Side-chain replacements in a minibinder against prolyl-tRNA synthetase

The target was prolyl-tRNA synthetase from Gammaproteobacteria.

Target sequence: MPSQKLQAYLQQNEVKYTSIAHPLAYSAQHISHMCNVPEHQFAKAVIIKVKDKPAMVVMPANYELDFDKLKKSLHEATISLASETDFNRLFTDCELGAMPPFGNLYDIDVYVDKSLANNKEIVFNAGTHTEAIKIAYQDFVKLVKPKEAVAH

Starting binder sequence: MLRAFKSDYGYYYVEVDGEDLNNPEIKKLIFAFMKNPELKPMYKEAEELVEKYQGKDEKEFLKAFKKLREKYGV

A model of the two together, with the target as the first chain:
């Protein structure tokens, strides 16, 4: 089942979306292959800490987060990867590691890698390791209002 | 609308329009499809139903799918 917060938010805003049910998988790259989604179109959510506060970086599945580029892009030196202890209680309607790129629903800042804008649609985990969602990138921007960044 | 596919890597996946996710029968299909490998014969029959009813009467598809689930005890 998708995140209840995410489903409610999409429904309330009358967003056109597709749910994609797939076999159990834990990595965004594996899921993208399972669903015939190009890796650059799959948006993964990476939980970070900015000045010791949780935040989310949304980026293409085919890249690893480059912290030096992210720090430069945000003009902020105090950025690190969040530990499970830092965020395991924030996403109460999600399986760990399957968080959607909707950090605004959990009161954390969202940064989006600029390259994702090259996609008309993006695909992302919807709260479980068996379910993804596809929406228009412009709907993601309107709903999440992320800050653009260079993350890779 | 519900559509079943086979990926280039040999995995079956299902696409469902968001408006249809509130339908309990579609939710049960998604859950059963993803977590129970013993239901592979049911999933193969479900793909055939999708092919048969694609672009046609959604009510007839959901009715046929309900009968299929009942055949497999789900």
């Amino acid at each position: 089942m998708p995140s209840q917060k995410l489903q409610a938010y999409l429904q309330q805003n009358e967003v056109k979306y597709t749910s994609i049910a797939h076999p159990l998988a834990y990595s965004a790259q594996h899921i993208s292959h399972m669903c015939n989604v190009p890796e650059h179109q799959f948006a993964k959510a990476v939980i970070i800490k900015v000045k010791d506060k949780p935040a989310m970086v949304v980026m293409p599945a085919n890249y690893e987060l480059d912290f030096d580029k992210l720090k430069k892009s945000l003009h902020e030196a105090t950025i690190s990867l969040a530990s499970e202890t830092d965020f395991n209680r924030l996403f109460t309607d999600c399986e760990l590691g399957a968080m959607p790129p909707f950090g605004n629903l959990y009161d954390i800042d969202v940064y989006v890698d600029k390259s994702l804008a090259n996609n008309k649609e993006i695909v992302f985990n919807a709260g479980t390791h068996t379910e993804a969602i596809k929406i228009a990138y412009q709907d993601f921007v309107k709903l999440v209002k992320p800050k653009e960044a260079v993350a890779h | 609308m519900l559509r079943a596919f086979k990926s280039d890597y040999g995995y079956y996946y299902v696409e469902v329009d968001g408006e249809d996710l509130n339908n309990p029968e579609i939710k049960k299909l998604i859950f059963a499809f993803m977590k129970n490998p013993e239901l592979k014969p049911m999933y193969k029959e479900a793909e055939e139903l999708v092919e048969k009813y694609q672009g046609k009467d959604e009510k007839e598809f959901l009715k046929a799918f309900k009968k299929l689930r009942e055949k497999y005890g789900v």

Every structure and every effect on binding described here came from a computational prediction, and none was measured.

The first design combined A4I and V14I, and it ranked higher than the starting binder. Position 4 had no steady contact with the target before or after. Position 14, in the binder's second strand, kept its backbone hydrogen bond to target Ala21, while binder Tyr11 lost a hydrogen bond to target His30. These contacts did not explain the gain, though isoleucine generally suits strands. With both replacements, this design became the incumbent, the best so far and the base for further changes.

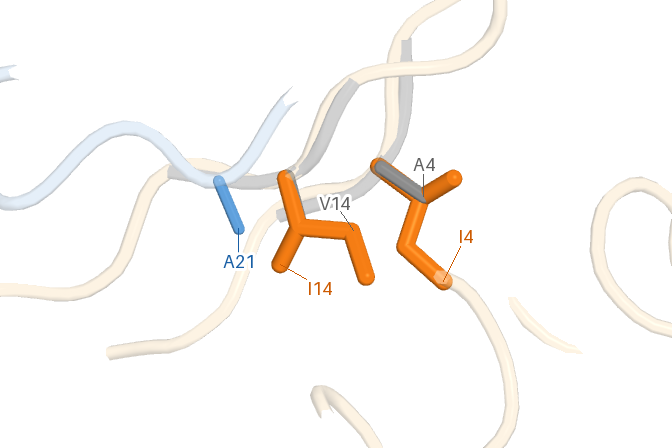
V14I and A4I are shown with target Ala21, with old side chains in gray, new ones in orange and target residues in blue. Here and below, any dashes link polar atoms that lie close in one sampled model; some don't hold up in repeat predictions, and the text doesn't count them.

With S7E and L21S, the modelled interaction became much weaker. Binder Ser7 had hydrogen-bonded to the backbone of target Met34, whereas glutamate only rested against that residue. Binder Leu21, in a loop, had packed against target Tyr17 and Ser19, and serine traded this for a hydrogen bond to Tyr17. Binder Asp8, Tyr9 and Tyr11 also lost contacts, suggesting that the longer, charged glutamate disturbed its neighbors.

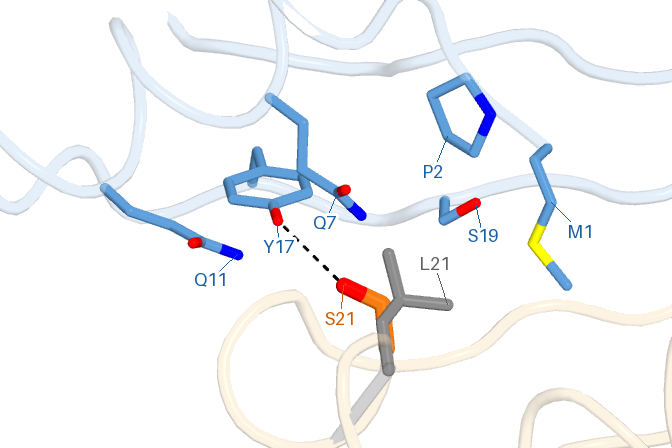
L21S is shown near target Tyr17 and Ser19.

The pairing of E15D and L21Y ranked lower than the incumbent. Binder Asp15, in the second strand, lay against target Thr18 as glutamate had. Binder Tyr21 reached target Pro2 and hydrogen-bonded to Glu131, but no longer packed against Tyr17. Either that loss or the shorter acid at position 15 may have outweighed the new contacts.

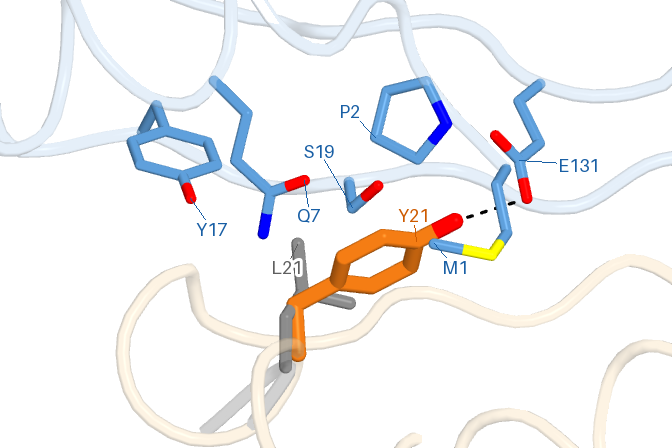
L21Y is shown among target Pro2, Tyr17, Ser19 and Glu131.

A design carrying M34P and E47I ranked far lower. Binder Met34, in the first helix, had rested on target Ala21 and His22, while Glu47, in the second helix, had no steady target contact. The variant could not be placed on the target with confidence. Proline lacks the backbone NH needed for helical hydrogen bonding, so damage to the first helix was a plausible cause.

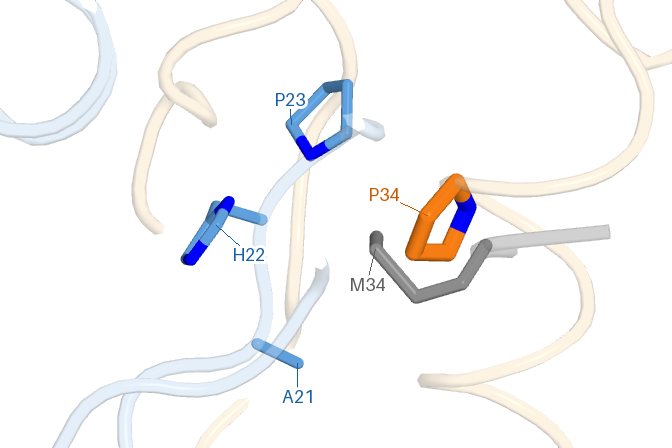
M34P is laid onto the earlier design's pose beside target Ala21, His22 and Pro23.

E15S with K27R weakened the modelled interaction. At binder position 15, serine only grazed target Thr18 and Ser19, where glutamate had packed against Thr18. Arg27, in the binder's first helix, kept the lysine's contact with target Met1 and added a salt bridge to Glu131. Surface salt bridges compete with water, and this one may have been worth less than the lost packing.

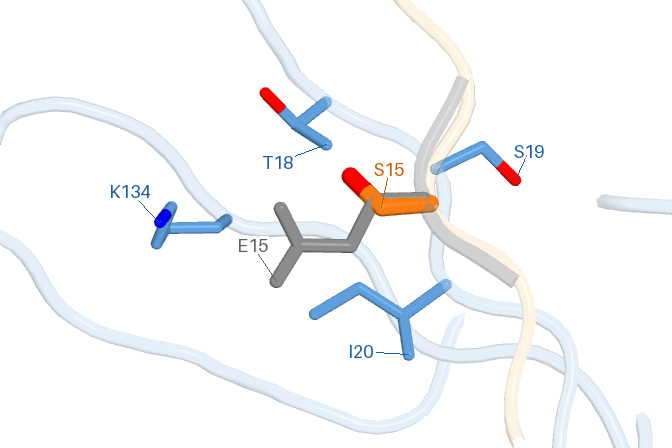
E15S is shown with target Thr18, Ser19 and Lys134.

Next came I14V and L21Q, which ranked lower. Binder Val14 kept the backbone bond to target Ala21, and the bond from binder Tyr11 to target His30 returned. Binder Gln21 hydrogen-bonded to target Ser19 and the backbone of Tyr17. However, binder Gly18 lost its own backbone bond to Tyr17, and binder Ser7 its bond to target Met34. The new polar contacts seemed a poor exchange for those given up.

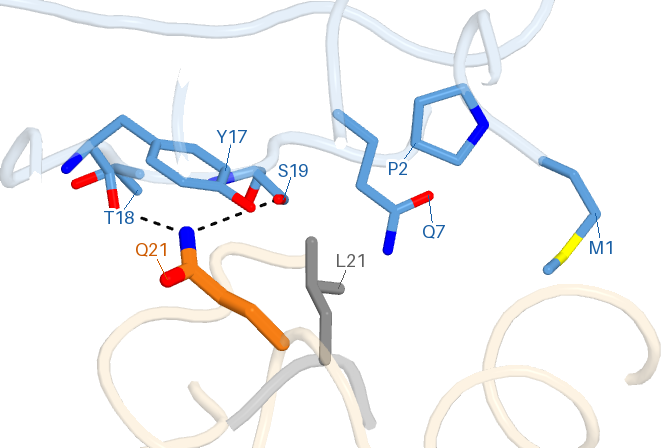
L21Q is shown beside target Tyr17, Thr18 and Ser19.

S7D and L21P together ranked far below the incumbent. No reliable complex emerged, so the new contacts were unknown. Aspartate removed the binder hydroxyl that could donate a hydrogen bond to the backbone of target Met34, and proline may have distorted the loop that lay against target Tyr17 and Ser19.

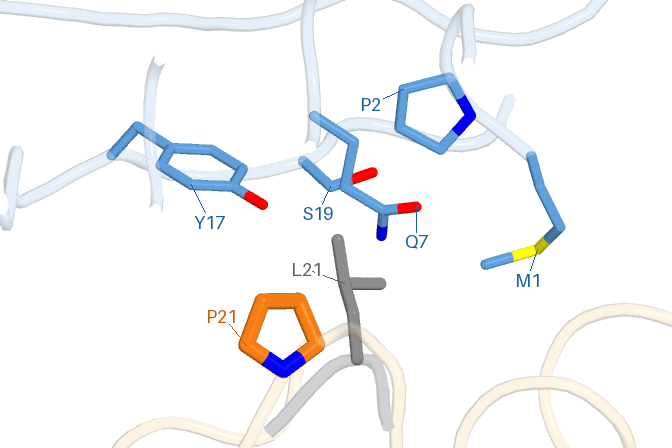
L21P is laid onto the earlier design's pose near target Tyr17 and Ser19.

The design with Y12R and Y13V also ranked far lower. In the binder's second strand, Tyr12 had only brushed target Pro23, but Tyr13 had packed against target His22 and Cys35 and hydrogen-bonded to the Cys35 backbone. The variant's placement was uncertain. Valine has neither the ring nor the hydroxyl for that role, although arginine at position 12 may have contributed too.

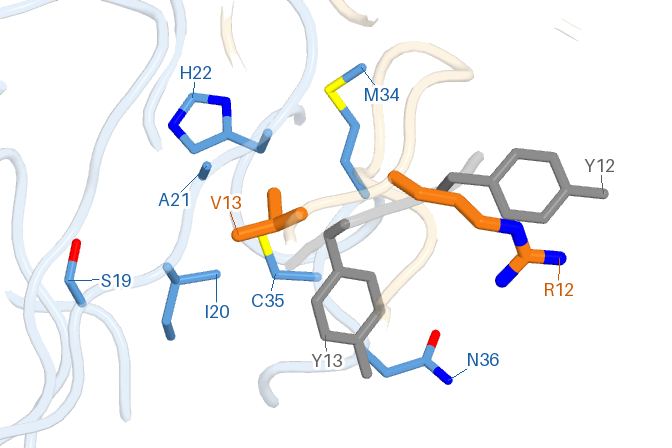
Y13V and Y12R are laid onto the earlier design's pose near target Ile20, His22 and Cys35.

Combining S7T with Y13W gave a weaker modelled interaction. Binder Trp13 lay against target Ile20, His22 and Cys35, but lacked the tyrosine's hydrogen bond to the Cys35 backbone. Binder Thr7 scarcely reached target Met34, losing the serine's hydrogen bond, and binder Asp8 lost its backbone bond to target Asn36. Even these similar side chains apparently missed the geometry the bonds required.

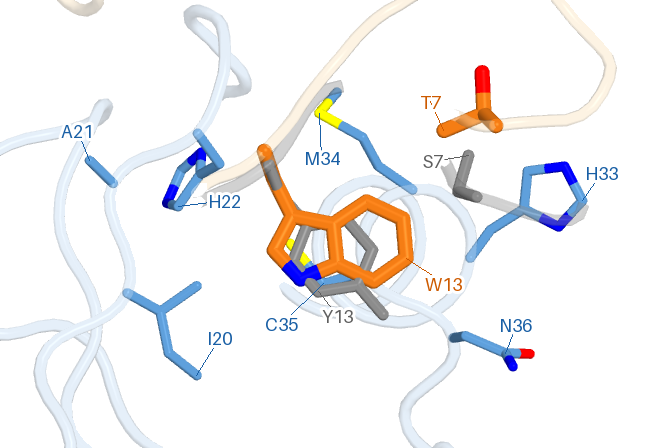
Y13W and S7T are shown with target Ile20, His22, Met34 and Cys35.

With I14F and L21M, the modelled interaction grew stronger. Binder Phe14 kept the backbone bond to target Ala21 and also packed against it, while binder Met34 lost its packing there. Binder Met21 preserved the leucine's contacts with target Tyr17 and Ser19 and extended to Pro2. A flexible nonpolar chain may fit this patch well, though the two effects were not separated. This design became the incumbent.

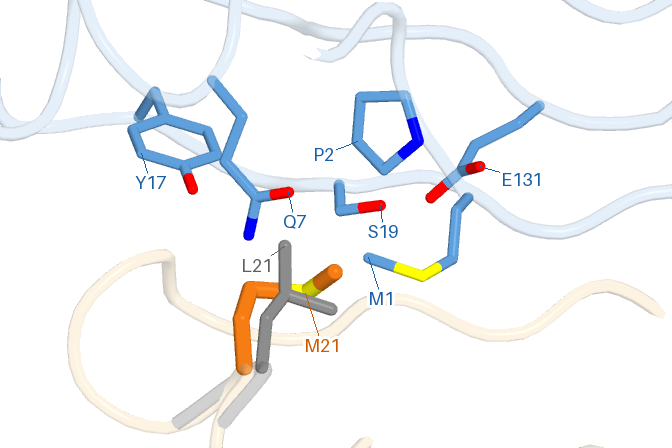
L21M is shown among target Pro2, Tyr17 and Ser19.

D8Q plus F14T ranked far lower. At binder loop position 8, glutamine retained the backbone bond to target Asn36 but lost the aspartate's packing against it. Binder Thr14 likewise kept its backbone bond to target Ala21 without the ring's packing. A salt bridge appeared between binder Glu15 and target Lys134. It may have been outweighed by a poorer loop fit or by the more polar side chain at position 14.

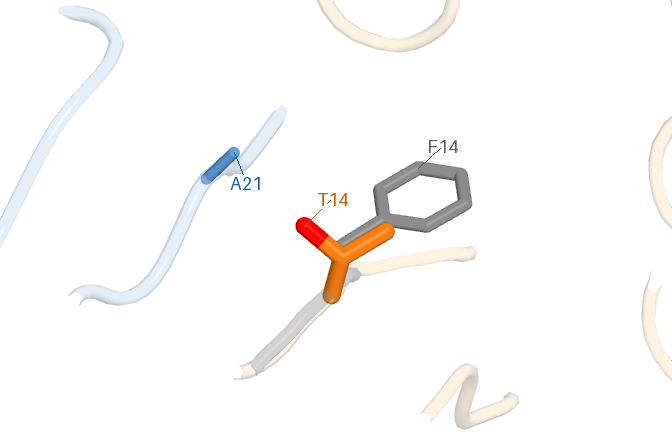
F14T is shown next to target Ala21.

F14I with V50S ranked higher. Binder Ile14 held the backbone bond to target Ala21 and gave up the ring's packing, which binder Met34 took over again. Binder Asn22 gained a hydrogen bond to target Gln11. Position 50, in the second helix, had no steady target contact as valine or serine, so any effect from it was probably indirect. Both replacements were carried into the new incumbent.

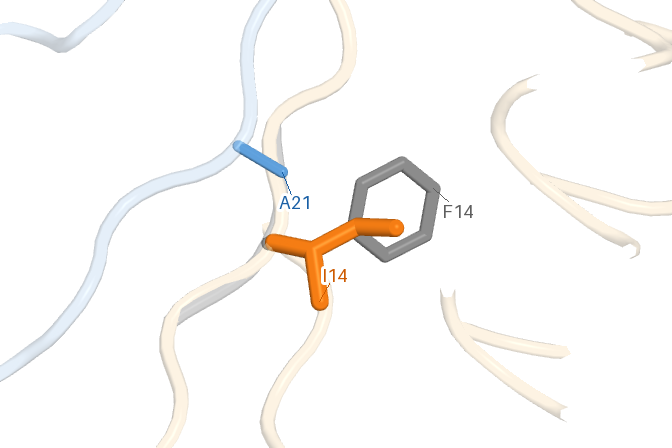
F14I is shown next to target Ala21.

The modelled interaction under I14W and M21A was weaker. Binder Trp14 added packing against target Ala21, but alanine at binder position 21 hardly reached target Tyr17 and Ser19 and no longer met Pro2. Stripping nonpolar surface from that loop probably cost more than the large ring returned, if the ring helped at all.

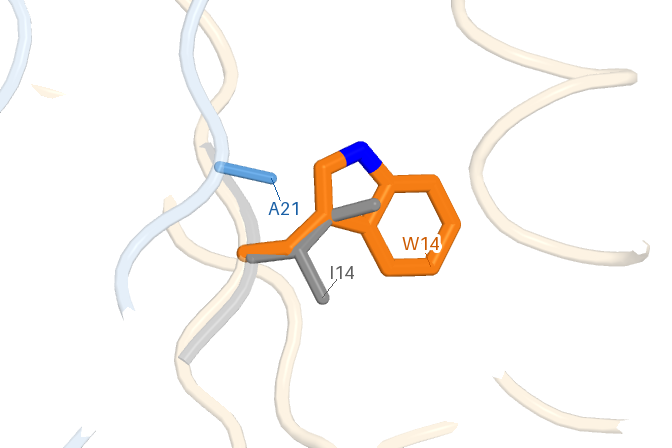
I14W is shown beside target Ala21.

Y11Q and D17S left the ranking about the same, and the incumbent stayed. Glutamine at binder position 11 leaned on target Met34 as tyrosine had, and binder position 17 remained in only glancing contact with target Tyr17. In this combination, an aromatic ring at position 11 appeared dispensable.

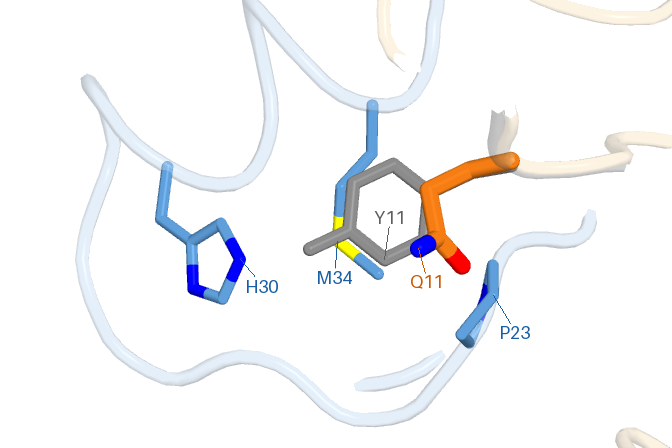
Y11Q is shown with target Pro23, His30 and Met34.

A design with Y12L and G18A ranked far lower. Binder Leu12 brushed target Pro23 much as tyrosine had, and binder Ala18 kept the backbone bond to target Tyr17 while adding packing. In the binder's first helix, Phe33 gained contact with target Ala21 and His22 as Met34 lost His22. The contacts did not readily explain so large a drop. Glycine may have allowed a loop shape that alanine strained, or Tyr12 may have supported the binder's fold.

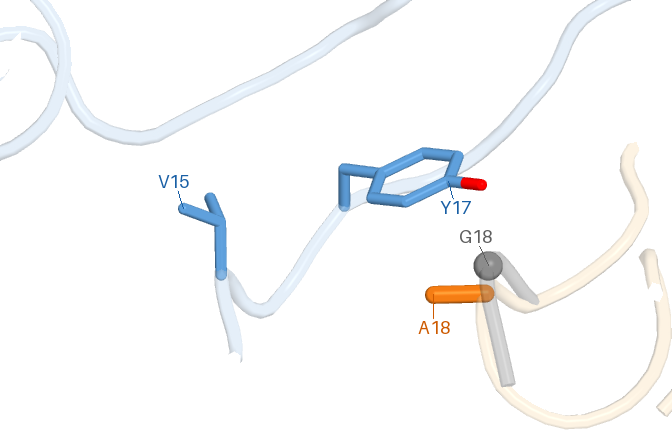
G18A is shown near target Val15 and Tyr17.

After Y9A and I30V, the modelled interaction was essentially unchanged, and neither replacement was kept. Binder Tyr9, in a loop, had rested on target His33, which alanine only skimmed, and binder Asp8 lost its packing against target Asn36. Position 30, in the binder's first helix, stayed at the fringe of target Ala21. The ring contact with His33 thus seemed to contribute little.

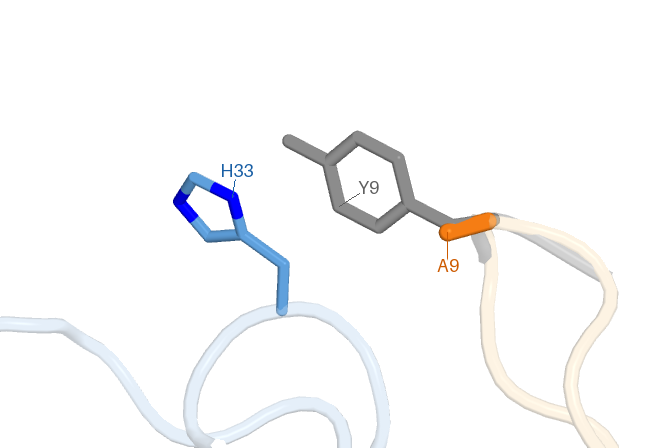
Y9A is shown beside target His33.

Y11F together with Y12I made the modelled interaction much weaker. Binder Phe11 kept contact with target Met34 and added Pro23, while binder Ile12 touched Pro23 as lightly as tyrosine had. These contacts offered no explanation. Every design that replaced Tyr12 had fallen sharply, hinting at a structural role, but each had also carried another replacement.

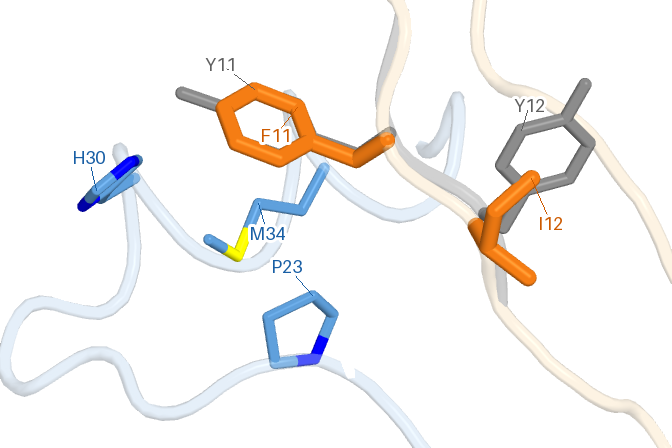
Y11F and Y12I are shown with target Pro23, His30 and Met34.

I14M and E15D ranked lower than the incumbent. Binder Met14 kept the backbone bond to target Ala21 and added packing, and binder Asp15 still lay against target Thr18, so no lost contact accounted for the result. Both new residues generally favor strands less than those they replaced, which may have made the second strand less stable.

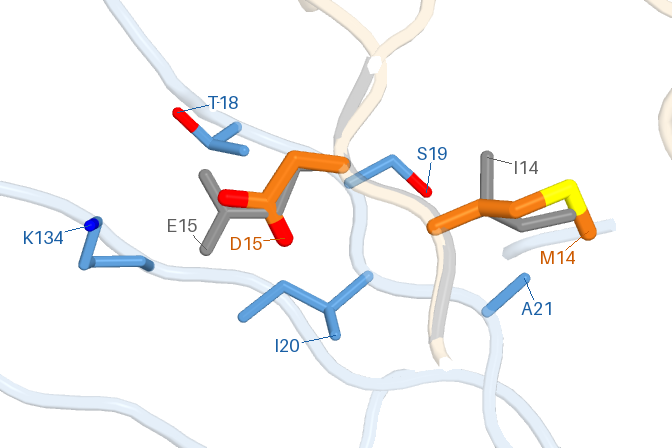
I14M and E15D are shown with target Thr18, Ala21 and Lys134.

The combination of Y11R and R69E ranked far lower. Binder Arg11 kept the tyrosine's contact with target Met34 and added Pro23, while packing against target Asn36 shifted from binder Asp8 to Tyr13. Position 69, in the third helix, had no steady target contact in either form. The contacts left the drop unexplained, although the new charge at the interface or the charge reversal in the helix could have played a part.

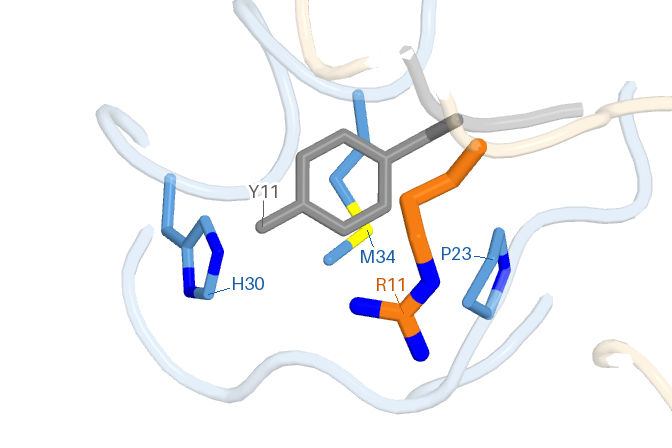
Y11R is shown near target Pro23, His30 and Met34.

The best design overall was the incumbent formed by F14I and V50S. It differed from the start by A4I, V14I, L21M and V50S, ranked far higher, and had a confidently predicted interface.

Final binder sequence: MLRIFKSDYGYYYIEVDGEDMNNPEIKKLIFAFMKNPELKPMYKEAEELSEKYQGKDEKEFLKAFKKLREKYGV

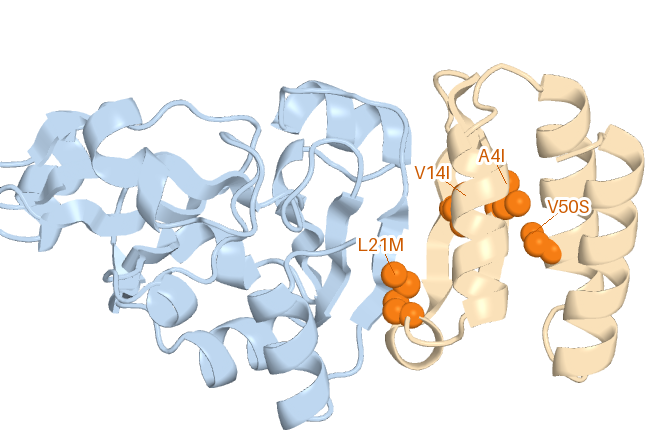
The whole final complex is shown with the target in pale blue, the binder in pale orange and the side chains that differ from the start as orange spheres.

For this target, the predictions favored backbone pairing of binder positions 14, 16 and 18 with target Ala21, Ser19 and Tyr17. Along that stretch they favored isoleucine at 14, glutamate at 15 against target Thr18, and glycine at 18. Larger side chains at 14 added packing without a consistent benefit. At one end of the pairing, the best designs put a nonpolar side chain at binder position 21, with methionine spanning target Pro2, Tyr17 and Ser19. At the other end, they kept binder Tyr13, whose ring and hydroxyl suited target His22 and Cys35, along with a small Ser7 beside target Met34 and a short Asp8 beside target Asn36. Binder Met34 supplied nonpolar contact with target Ala21 and His22.

The predictions disfavored designs with proline at binder position 21 or 34, a small, polar or aromatic residue at 21, a shorter side chain at 15, or any tested replacement of Ser7, Tyr12 or Tyr13. Alanine at 9 and glutamine at 11 were tolerated. Because replacements came in pairs, each preference remained an inference, but overall the predictions favored preserving backbone hydrogen bonds and close nonpolar packing over trading them for new side-chain hydrogen bonds or salt bridges.